Designing a nanobody against a RelE/ParE family toxin

A phenylalanine sits on a strand near the start of the target, a type II toxin-antitoxin system RelE/ParE family toxin from Collinsella tanakaei. The sequence used here may be one domain of the protein. That strand and the neighbouring helices form the site for a 115-residue nanobody.

Target: MRAVFSDAAVEDLESIERYILSYRDEPFLERFEEGLAALVRSIAERPWSRPVYQFPPGAEPTMEYRSANTYNYKVFYRVDEPSDTVIVYRILHVRSDFTRVF

Starting nanobody: QVQLQESGGGLVQAGGSLRLSCAVSGITLSGYDMYWYRQAPGKQRELVAIIFRFPLEYYADSAKGRFTISRDNTKNTVYLQMDNLKPEDTAVYYCNARRGRARYWGQGTQVTVSS

Folding the sequences together gives this model.
């Protein structure tokens, strides 16, 4: 499958880049970007191999999301079978409150 | 010296297609995320599409379903295929290469959609 970012995922990535650059860690930014790229490639090759994320009872979003981690970030994605596309919906720090962003 | 040179713009009728190219020199394309922006007269520059260092893409709402970004790392070139063009797509189109703090811009190519 091919992979695309949502608007929210692009904003998430830009925020992560700004955060890492604010403390001048360009070498980690390069590694993070490479790790993210490798993770998305893995997802696009085997989109159903990652678990569905289990939200707390009563906090479930209307849509089902799969997730995978790279570094301290969790990538939330969906598979759009009609278009043969993986949609990366959010890229969030693992300590984030996921119930407020879906 | 890093250079980005857009080409493939021109005049086309509504409903038509164009393929833009961004030829890159002075950097290795595979190490950079590549962006297409456009700017219509009197408007702010807006993001159209992104292709990351890996086949992961983004499309603005105005481009979804009509535009396709692609790259050929062996030719050090990025493409924007634009189909079903509309008069509101009239703008100067710019490519932009990004890695960390690095930002490199092309000079732009004019796209004019008549009707």
């Amino acid at each position: 499958m091919r992979a695309v970012f949502s608007d929210a995922a692009v904003e998430d990535l830009e925020s992560i880049e700004r955060y890492i650059l604010s403390y001048r860690d360009e070498p980690f930014l390069e590694r993070f970007e490479e790790g993210l790229a490798a993770l998305v490639r893995s997802i696009a090759e085997r989109p159903w191999s990652r678990p569905v994320y289990q939200f707390p009872p009563g906090a479930e979003p209307t849509m089902e999301y799969r997730s995978a981690n790279t570094y301290n970030y969790k990538v939330f994605y969906r598979v759009d079978e009609p278009s043969d596309t993986v949609i990366v919906y959010r890229i969030l720090h693992v300590r984030s409150d996921f119930t407020r962003v879906f | 010296q890093v250079q980005l040179q857009e080409s493939g713009g021109g005049l086309v009728q509504a409903g038509g297609s164009l393929r833009l190219s961004c030829a890159v020199s002075g950097i290795t394309l595979s190490g950079y995320d590549m962006y297409w922006y456009r700017q219509a007269p009197g408007k702010q520059r807006e993001l159209v599409a992104i292709i990351f260092r890996f086949p992961l893409e983004y499309y603005a709402d105005s481009a979804k379903g009509r535009f396709t970004i692609s790259r050929d790392n062996t030719k050090n070139t990025v493409y924007l295929q634009m189909d079903n063009l509309k008069p509101e797509d009239t703008a100067v189109y710019y490519c932009n290469a990004r890695r960390g703090r690095a930002r490199y811009w092309g000079q732009g190519t004019q796209v004019t959609v008549s009707s």

Residues are numbered sequentially along each chain, without an antibody numbering scheme. Every structure and binding effect here is computed, and none is measured.

At the start, the binder's CDR2 lies along the target strand that carries F5, while CDR3 arginines pair with target glutamates. Each variant is made from the working design, the best so far, and compared with it.

Q: Binder R53, in CDR2, forms a salt bridge with target E33. What does R53N do to complex formation?

A: Complex formation is predicted to be disfavoured, and the starting design stays. The variant has no reliable modelled pose, so its contacts cannot be read. Asparagine may offer this acidic helix too little, having neither a charge nor much surface to pack.

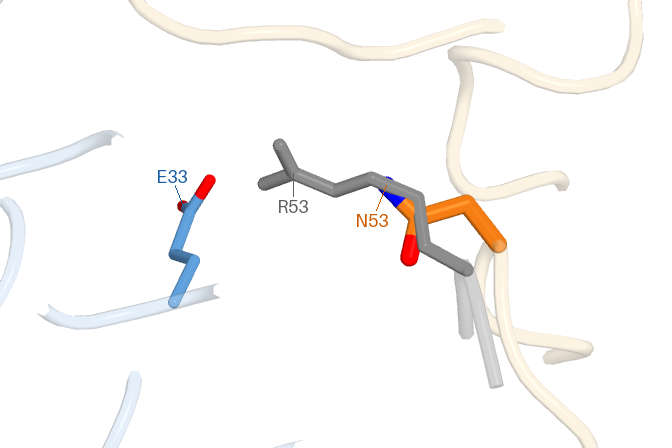
R53N beside target E33, with the old side chain gray, the new one orange and target residues blue. Throughout, dashed lines are the polar contacts of just the one model drawn; the text goes by what most predictions agree on, which may be fewer bonds.

Q: Binder F52, in CDR2, rests against target F5 and L13. How would binding shift with F52Y?

A: It is predicted to strengthen, and F52Y enters the working design. Tyrosine keeps both contacts. Elsewhere, binder R101 gains a hydrogen bond to the target L21 backbone, while binder I50, F54 and Y58 lose their packing against target V10, R41 and F5, respectively. The ring still suits this hydrophobic patch, but the added hydroxyl has no evident partner to explain the gain.

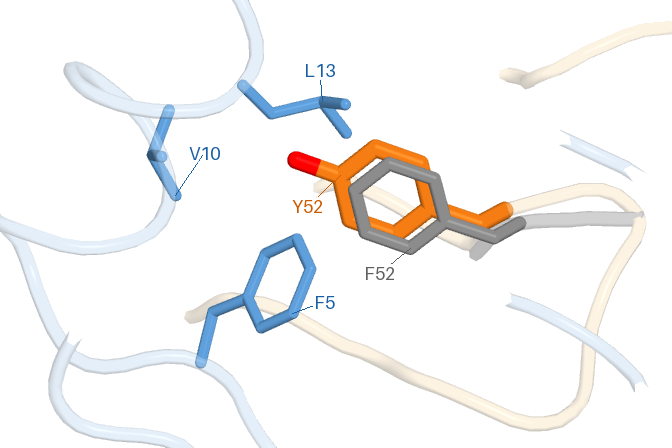
F52Y with target F5, V10 and L13.

Q: Binder P55, in CDR2, only grazes target A3, V40 and R41. What is the binding consequence of P55L?

A: Predicted binding is reduced, so P55 stays. Leucine finds no stable contact. Binder F54 gains target E34, but binder L56 loses target V4 and binder R101 loses its salt bridge to target E26. Proline may help shape the loop in this version of the binder.

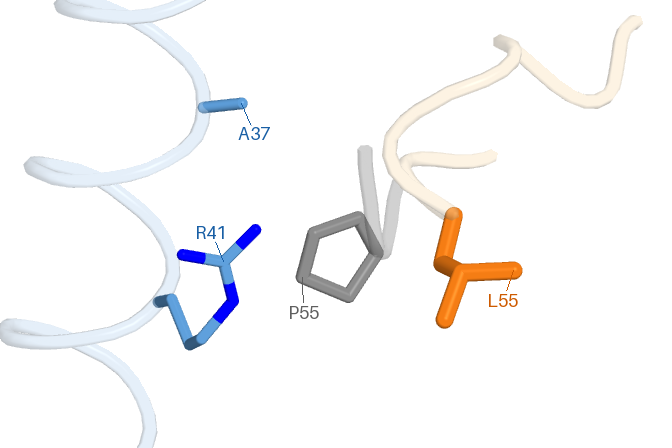
P55L near target A37 and R41.

Q: Binder R101, in CDR3, packs against target L21, hydrogen-bonds to its backbone and pairs with target E26. Would ordering R101I give me a better binder?

A: No, it is predicted to be worse, and R101 is kept. Isoleucine touches target L21 and E26 but cannot make either polar interaction. The binder's G100 backbone gains a hydrogen bond to target E33, which apparently does not compensate.

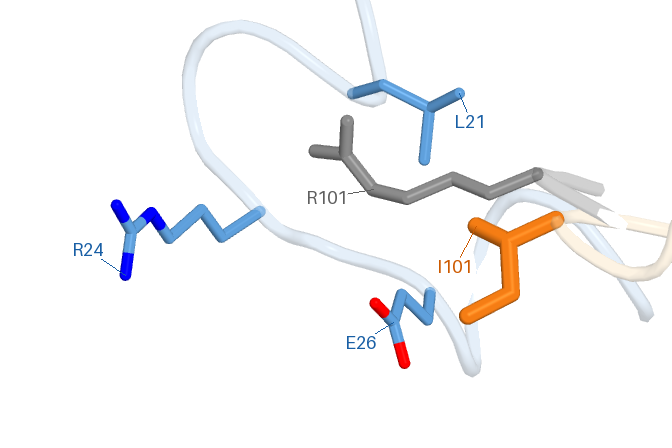
R101I with target L21, R24 and E26.

Q: Binder L56 covers target A3, V4, F5 and V40. Binder Y58 lies against target S6, D7 and V10 and hydrogen-bonds to D7. Binder Y59 brushes target R2, and binder G100 brushes target L21 and L29. Should I prioritize the combination of L56Q, Y58H, Y59V and G100L?

A: No, predicted binding falls, and none is carried forward. Q56 retains only target F5 and V40. H58 keeps target D7 and V10 and adds a hydrogen bond to the target F5 backbone. V59 grazes target D7, and L100 packs against target L29. Polar glutamine on a hydrophobic patch is a plausible cost, but no single substitution can be blamed.

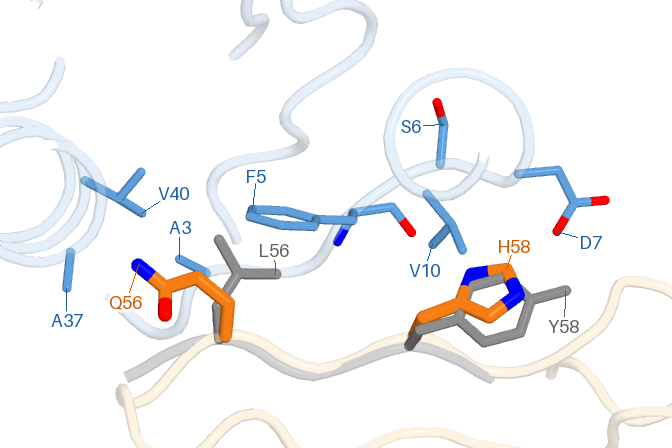
Y58H and L56Q with target A3, F5, S6, D7, V10 and V40.

Q: Binder P55 still makes only glancing contact with target A3, V40 and R41. Would you expect P55I to help engagement?

A: No, it is expected to hinder engagement, so proline remains. Isoleucine merely skims target A3 and A44. As with leucine, the extra hydrophobic bulk seems to find no pocket.

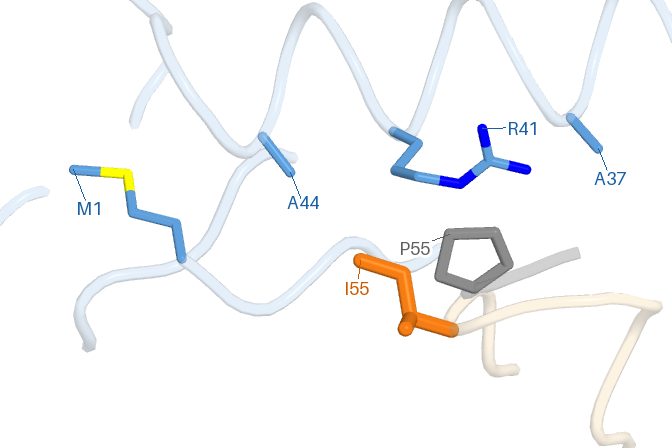
P55I near target M1, A37, R41 and A44.

Q: Binder E57 pairs with target R2 and forms backbone-to-backbone hydrogen bonds with target A3 and F5. Binder Y58 contacts target S6, D7 and V10, binder Y59 grazes target R2, and binder R101 holds target L21 and E26. What do E57Q, Y58W, Y59L and R101Q together do to complex formation?

A: It is predicted to be strongly disfavoured, and the working design stands. Q57 keeps the backbone bonds but loses the salt bridge. W58 packs against target F5 and V10 and hydrogen-bonds to target D7, while L59 has no lasting contact. Q101 touches target L21 and E26 without arginine's polar bonds. Losing charge pairs at both ends of the site may contribute, though the effects cannot be separated.

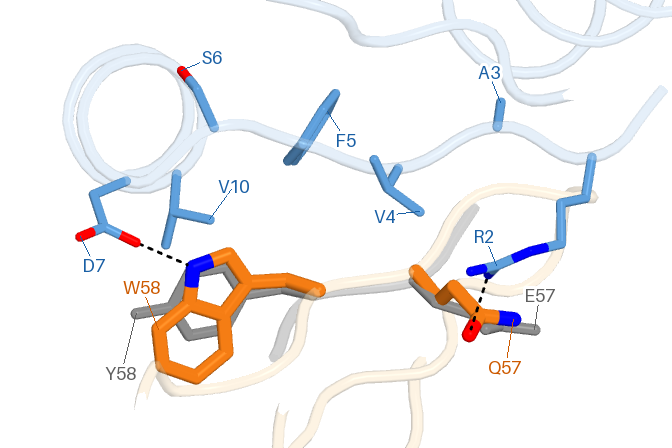
Y58W and E57Q along target R2 to D7 and V10.

Q: Binder F54, in CDR2, leans on target A37. How would binding shift with F54L?

A: It would likely weaken, according to the prediction, and F54 stays. Leucine also touches target A37, so the contacts do not explain the drop. The smaller side chain may cover the helix less well in this setting.

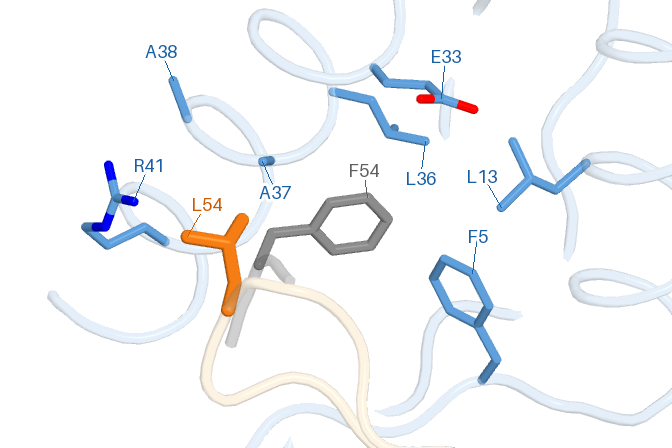
F54L among target F5, L13, E33, L36 and A37.

Q: Binder Y58 spans target S6, D7 and V10 and hydrogen-bonds to D7. What is the binding consequence of Y58V?

A: Computed binding is reduced, and Y58 is retained. The binder settles into a different pose, with V58 against target F5. Binder Y52 leaves target F5 and L13, and binder L56 leaves target A3. Binder L47, F54 and L56 pick up target V10, E34 and A37, respectively. Tyrosine's reach and hydrogen bond probably help hold CDR2 in position.

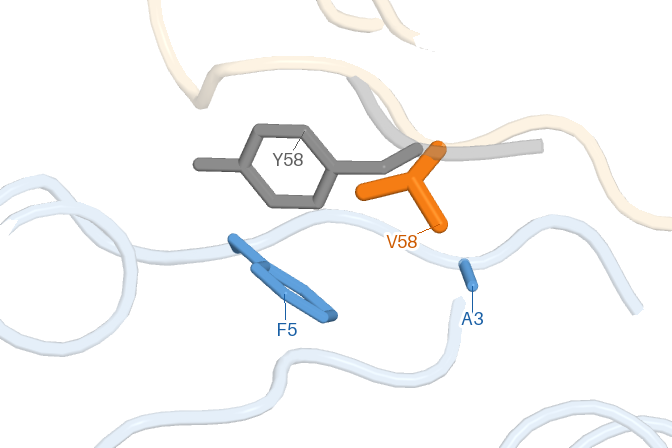
Y58V with target A3 and F5, the old binder laid onto the new pose.

Q: Binder L56 sits against target A3, V4, F5 and V40. Would ordering L56V give me a better binder?

A: Yes, it is predicted to be far better, and L56V joins F52Y in the working design. Valine keeps the same partners, while binder I50 regains target V10 and binder F54 reaches target F5. Valine is shorter and, being branched at its beta carbon, favours an extended backbone. It may let CDR2 seat more snugly against the target strand.

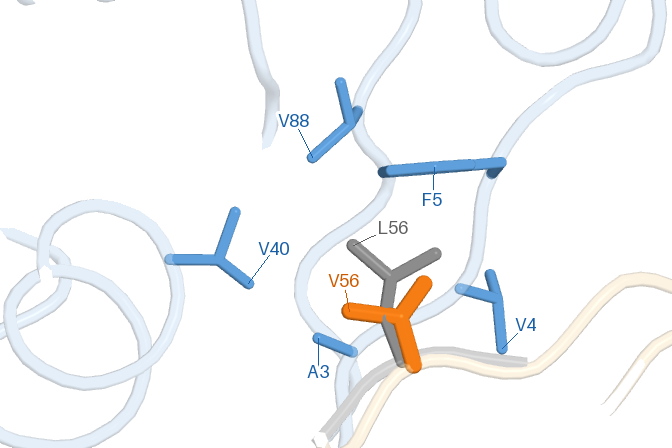
L56V with target A3, V4, F5, V40 and V88.

Q: Binder E57 now holds the target through backbone hydrogen bonds to A3 and F5. Should I prioritize E57T?

A: There is no particular reason to, since predicted binding is about the same, and E57 stays. Threonine makes the same bonds. These belong to the main chain, which probably explains why a different side chain is tolerated.

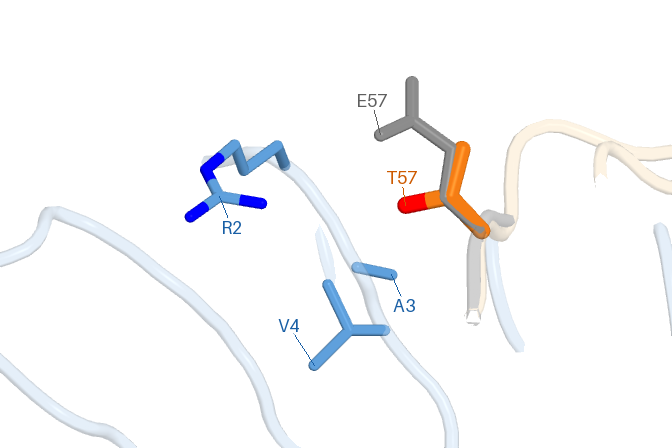
E57T beside target R2, A3 and V4.

Q: Binder I50, in CDR2, touches target V10. Would you expect I50V to help engagement?

A: No, it is predicted to hinder engagement greatly, and I50 is kept. Valine has no steady hold on the target, although binder P55 gains target R41. The missing carbon may leave a gap beside target V10. That contact also lapsed with F52Y, however, so its loss may not be the whole explanation.

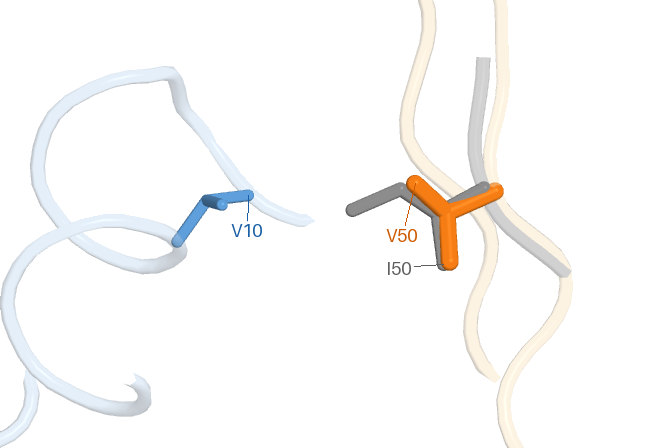
I50V beside target V10.

Q: Binder R53 now pairs with target E30 and E33, and binder F54 packs against target F5 and A37. Binder E57 bonds to the target strand, and binder Y58 covers target S6, D7 and V10. What do R53Q, F54L, E57Q and Y58T together do to complex formation?

A: It is predicted to be strongly disfavoured, and all are dropped. No trustworthy pose emerges. The result resembles the earlier losses with a neutral amide at binder position 53 and a small residue at 58, but it isolates neither.

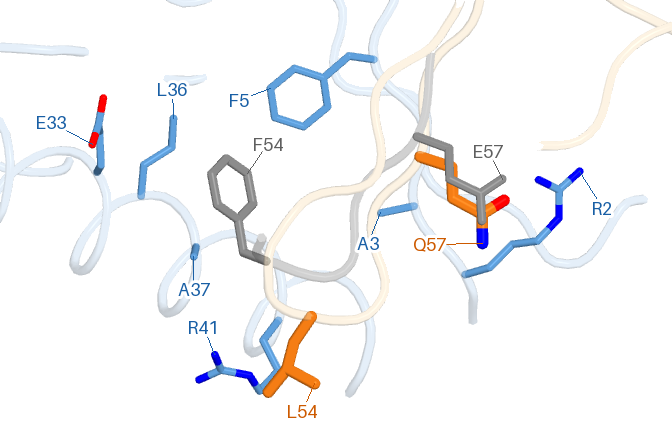
F54L and E57Q with target R2, A3, F5, E33, L36 and A37.

Q: With V56 in place, binder F54 contacts target F5 and A37. How would binding shift with F54L alone?

A: It is predicted to stay about level, so F54 remains. Leucine keeps both partners and adds target L36. Binder P55 gains target A37 and R41 and binder Y58 gains target F5, while binder V56 loses target V40. This substitution was unfavourable before L56V, so its effect appears to depend on its neighbours.

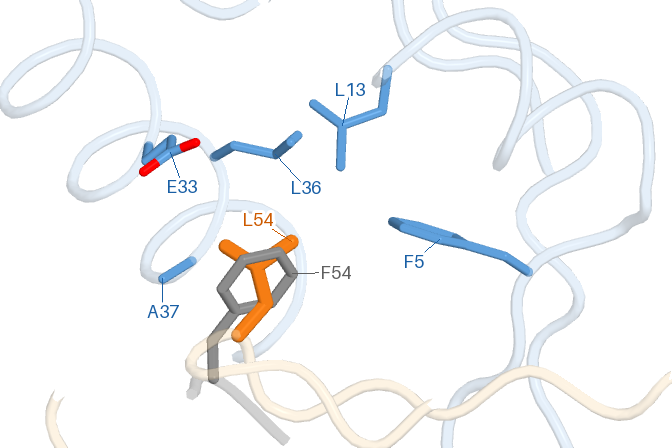
F54L with target F5, L13, E33, L36 and A37.

Q: Binder T28, in CDR1, has no steady target contact. Binder R53 pairs with target E30 and E33, binder P55 grazes target A3 and R41, and binder R99, in CDR3, pairs with target E30. What is the binding consequence of T28S, R53W, P55L and R99K together?

A: Predicted binding is enhanced, and all four enter the working design. W53 lies against target E33, E34 and A37. L55 only skims target A3, and neither S28 nor K99 makes a lasting contact. Tryptophan's broad ring may make up for the lost salt bridges by covering the helix, but no variant tests it alone. P55L, unfavourable by itself earlier, may be tolerated here or simply outweighed.

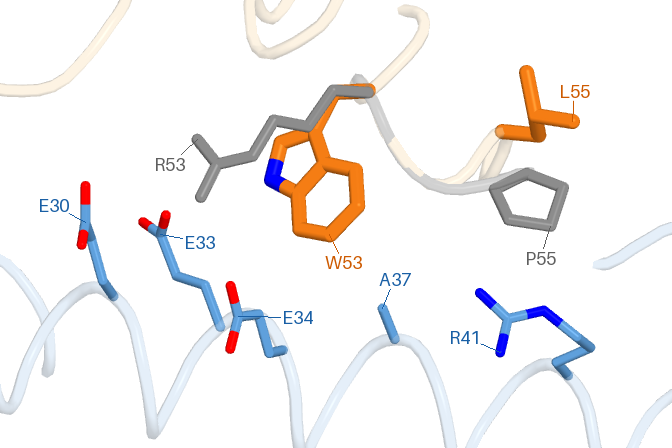
R53W and P55L with target E30, E33, E34, A37 and R41.

Q: Binder V56 packs against target A3, V4, F5 and V40. Would ordering V56P give me a better binder?

A: No, it is predicted to be far worse, and V56 stays. Proline loses target V4, while binder I50, Y52 and W53 lose target V10, F5 and E33, respectively. Binder F54 gains target E34, and binder L55 gains target F5 and L36. Proline's constrained backbone probably distorts the stretch that pairs with the target strand.

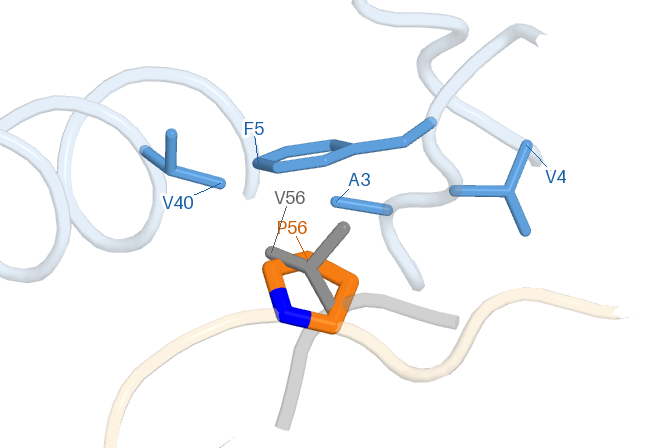
V56P with target A3, V4, F5 and V40.

The best design overall carries T28S, F52Y, R53W, P55L, L56V and R99K. It is predicted to bind far better than the start, and its interface is modelled with confidence.

Final nanobody: QVQLQESGGGLVQAGGSLRLSCAVSGISLSGYDMYWYRQAPGKQRELVAIIYWFLVEYYADSAKGRFTISRDNTKNTVYLQMDNLKPEDTAVYYCNARKGRARYWGQGTQVTVSS

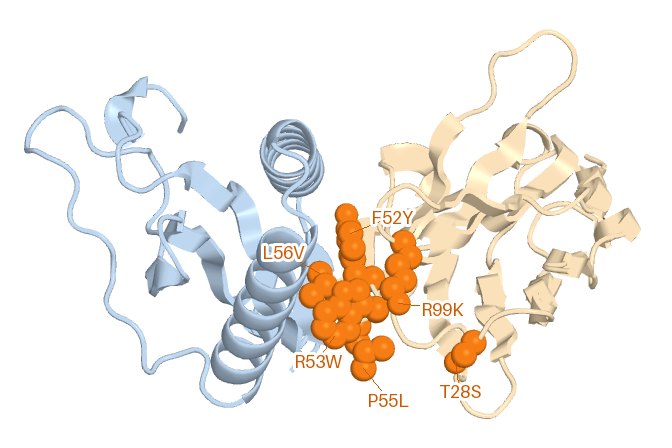
The whole final complex, with the target pale blue, the binder pale orange and side chains that differ from the start as orange spheres.

For this target, the predictions favour a CDR2 that pairs with the strand and packs around target F5. Binder position 57 supplies the backbone bonds, with either glutamate or threonine. Position 56 does best with compact valine against target A3, V4, F5 and V40. Position 50 favours isoleucine beside target V10, position 52 tyrosine against target F5 and L13, and position 58 tyrosine reaching target D7. Position 54 suits phenylalanine, with leucine comparable once V56 is present. At position 53, arginine can pair with the acidic helix and tryptophan can cover it, though tryptophan is supported only in combination.

The predictions argue against shortening binder I50 or Y58, placing proline at 56 or a neutral amide at 53, and adding bulk at 55 on its own. Binder R101 fares better than isoleucine while it pairs with target E26, but in the final model it lies near the like-charged target R24. That pairing, and binder D61 near target D7, remain possible sources of repulsion.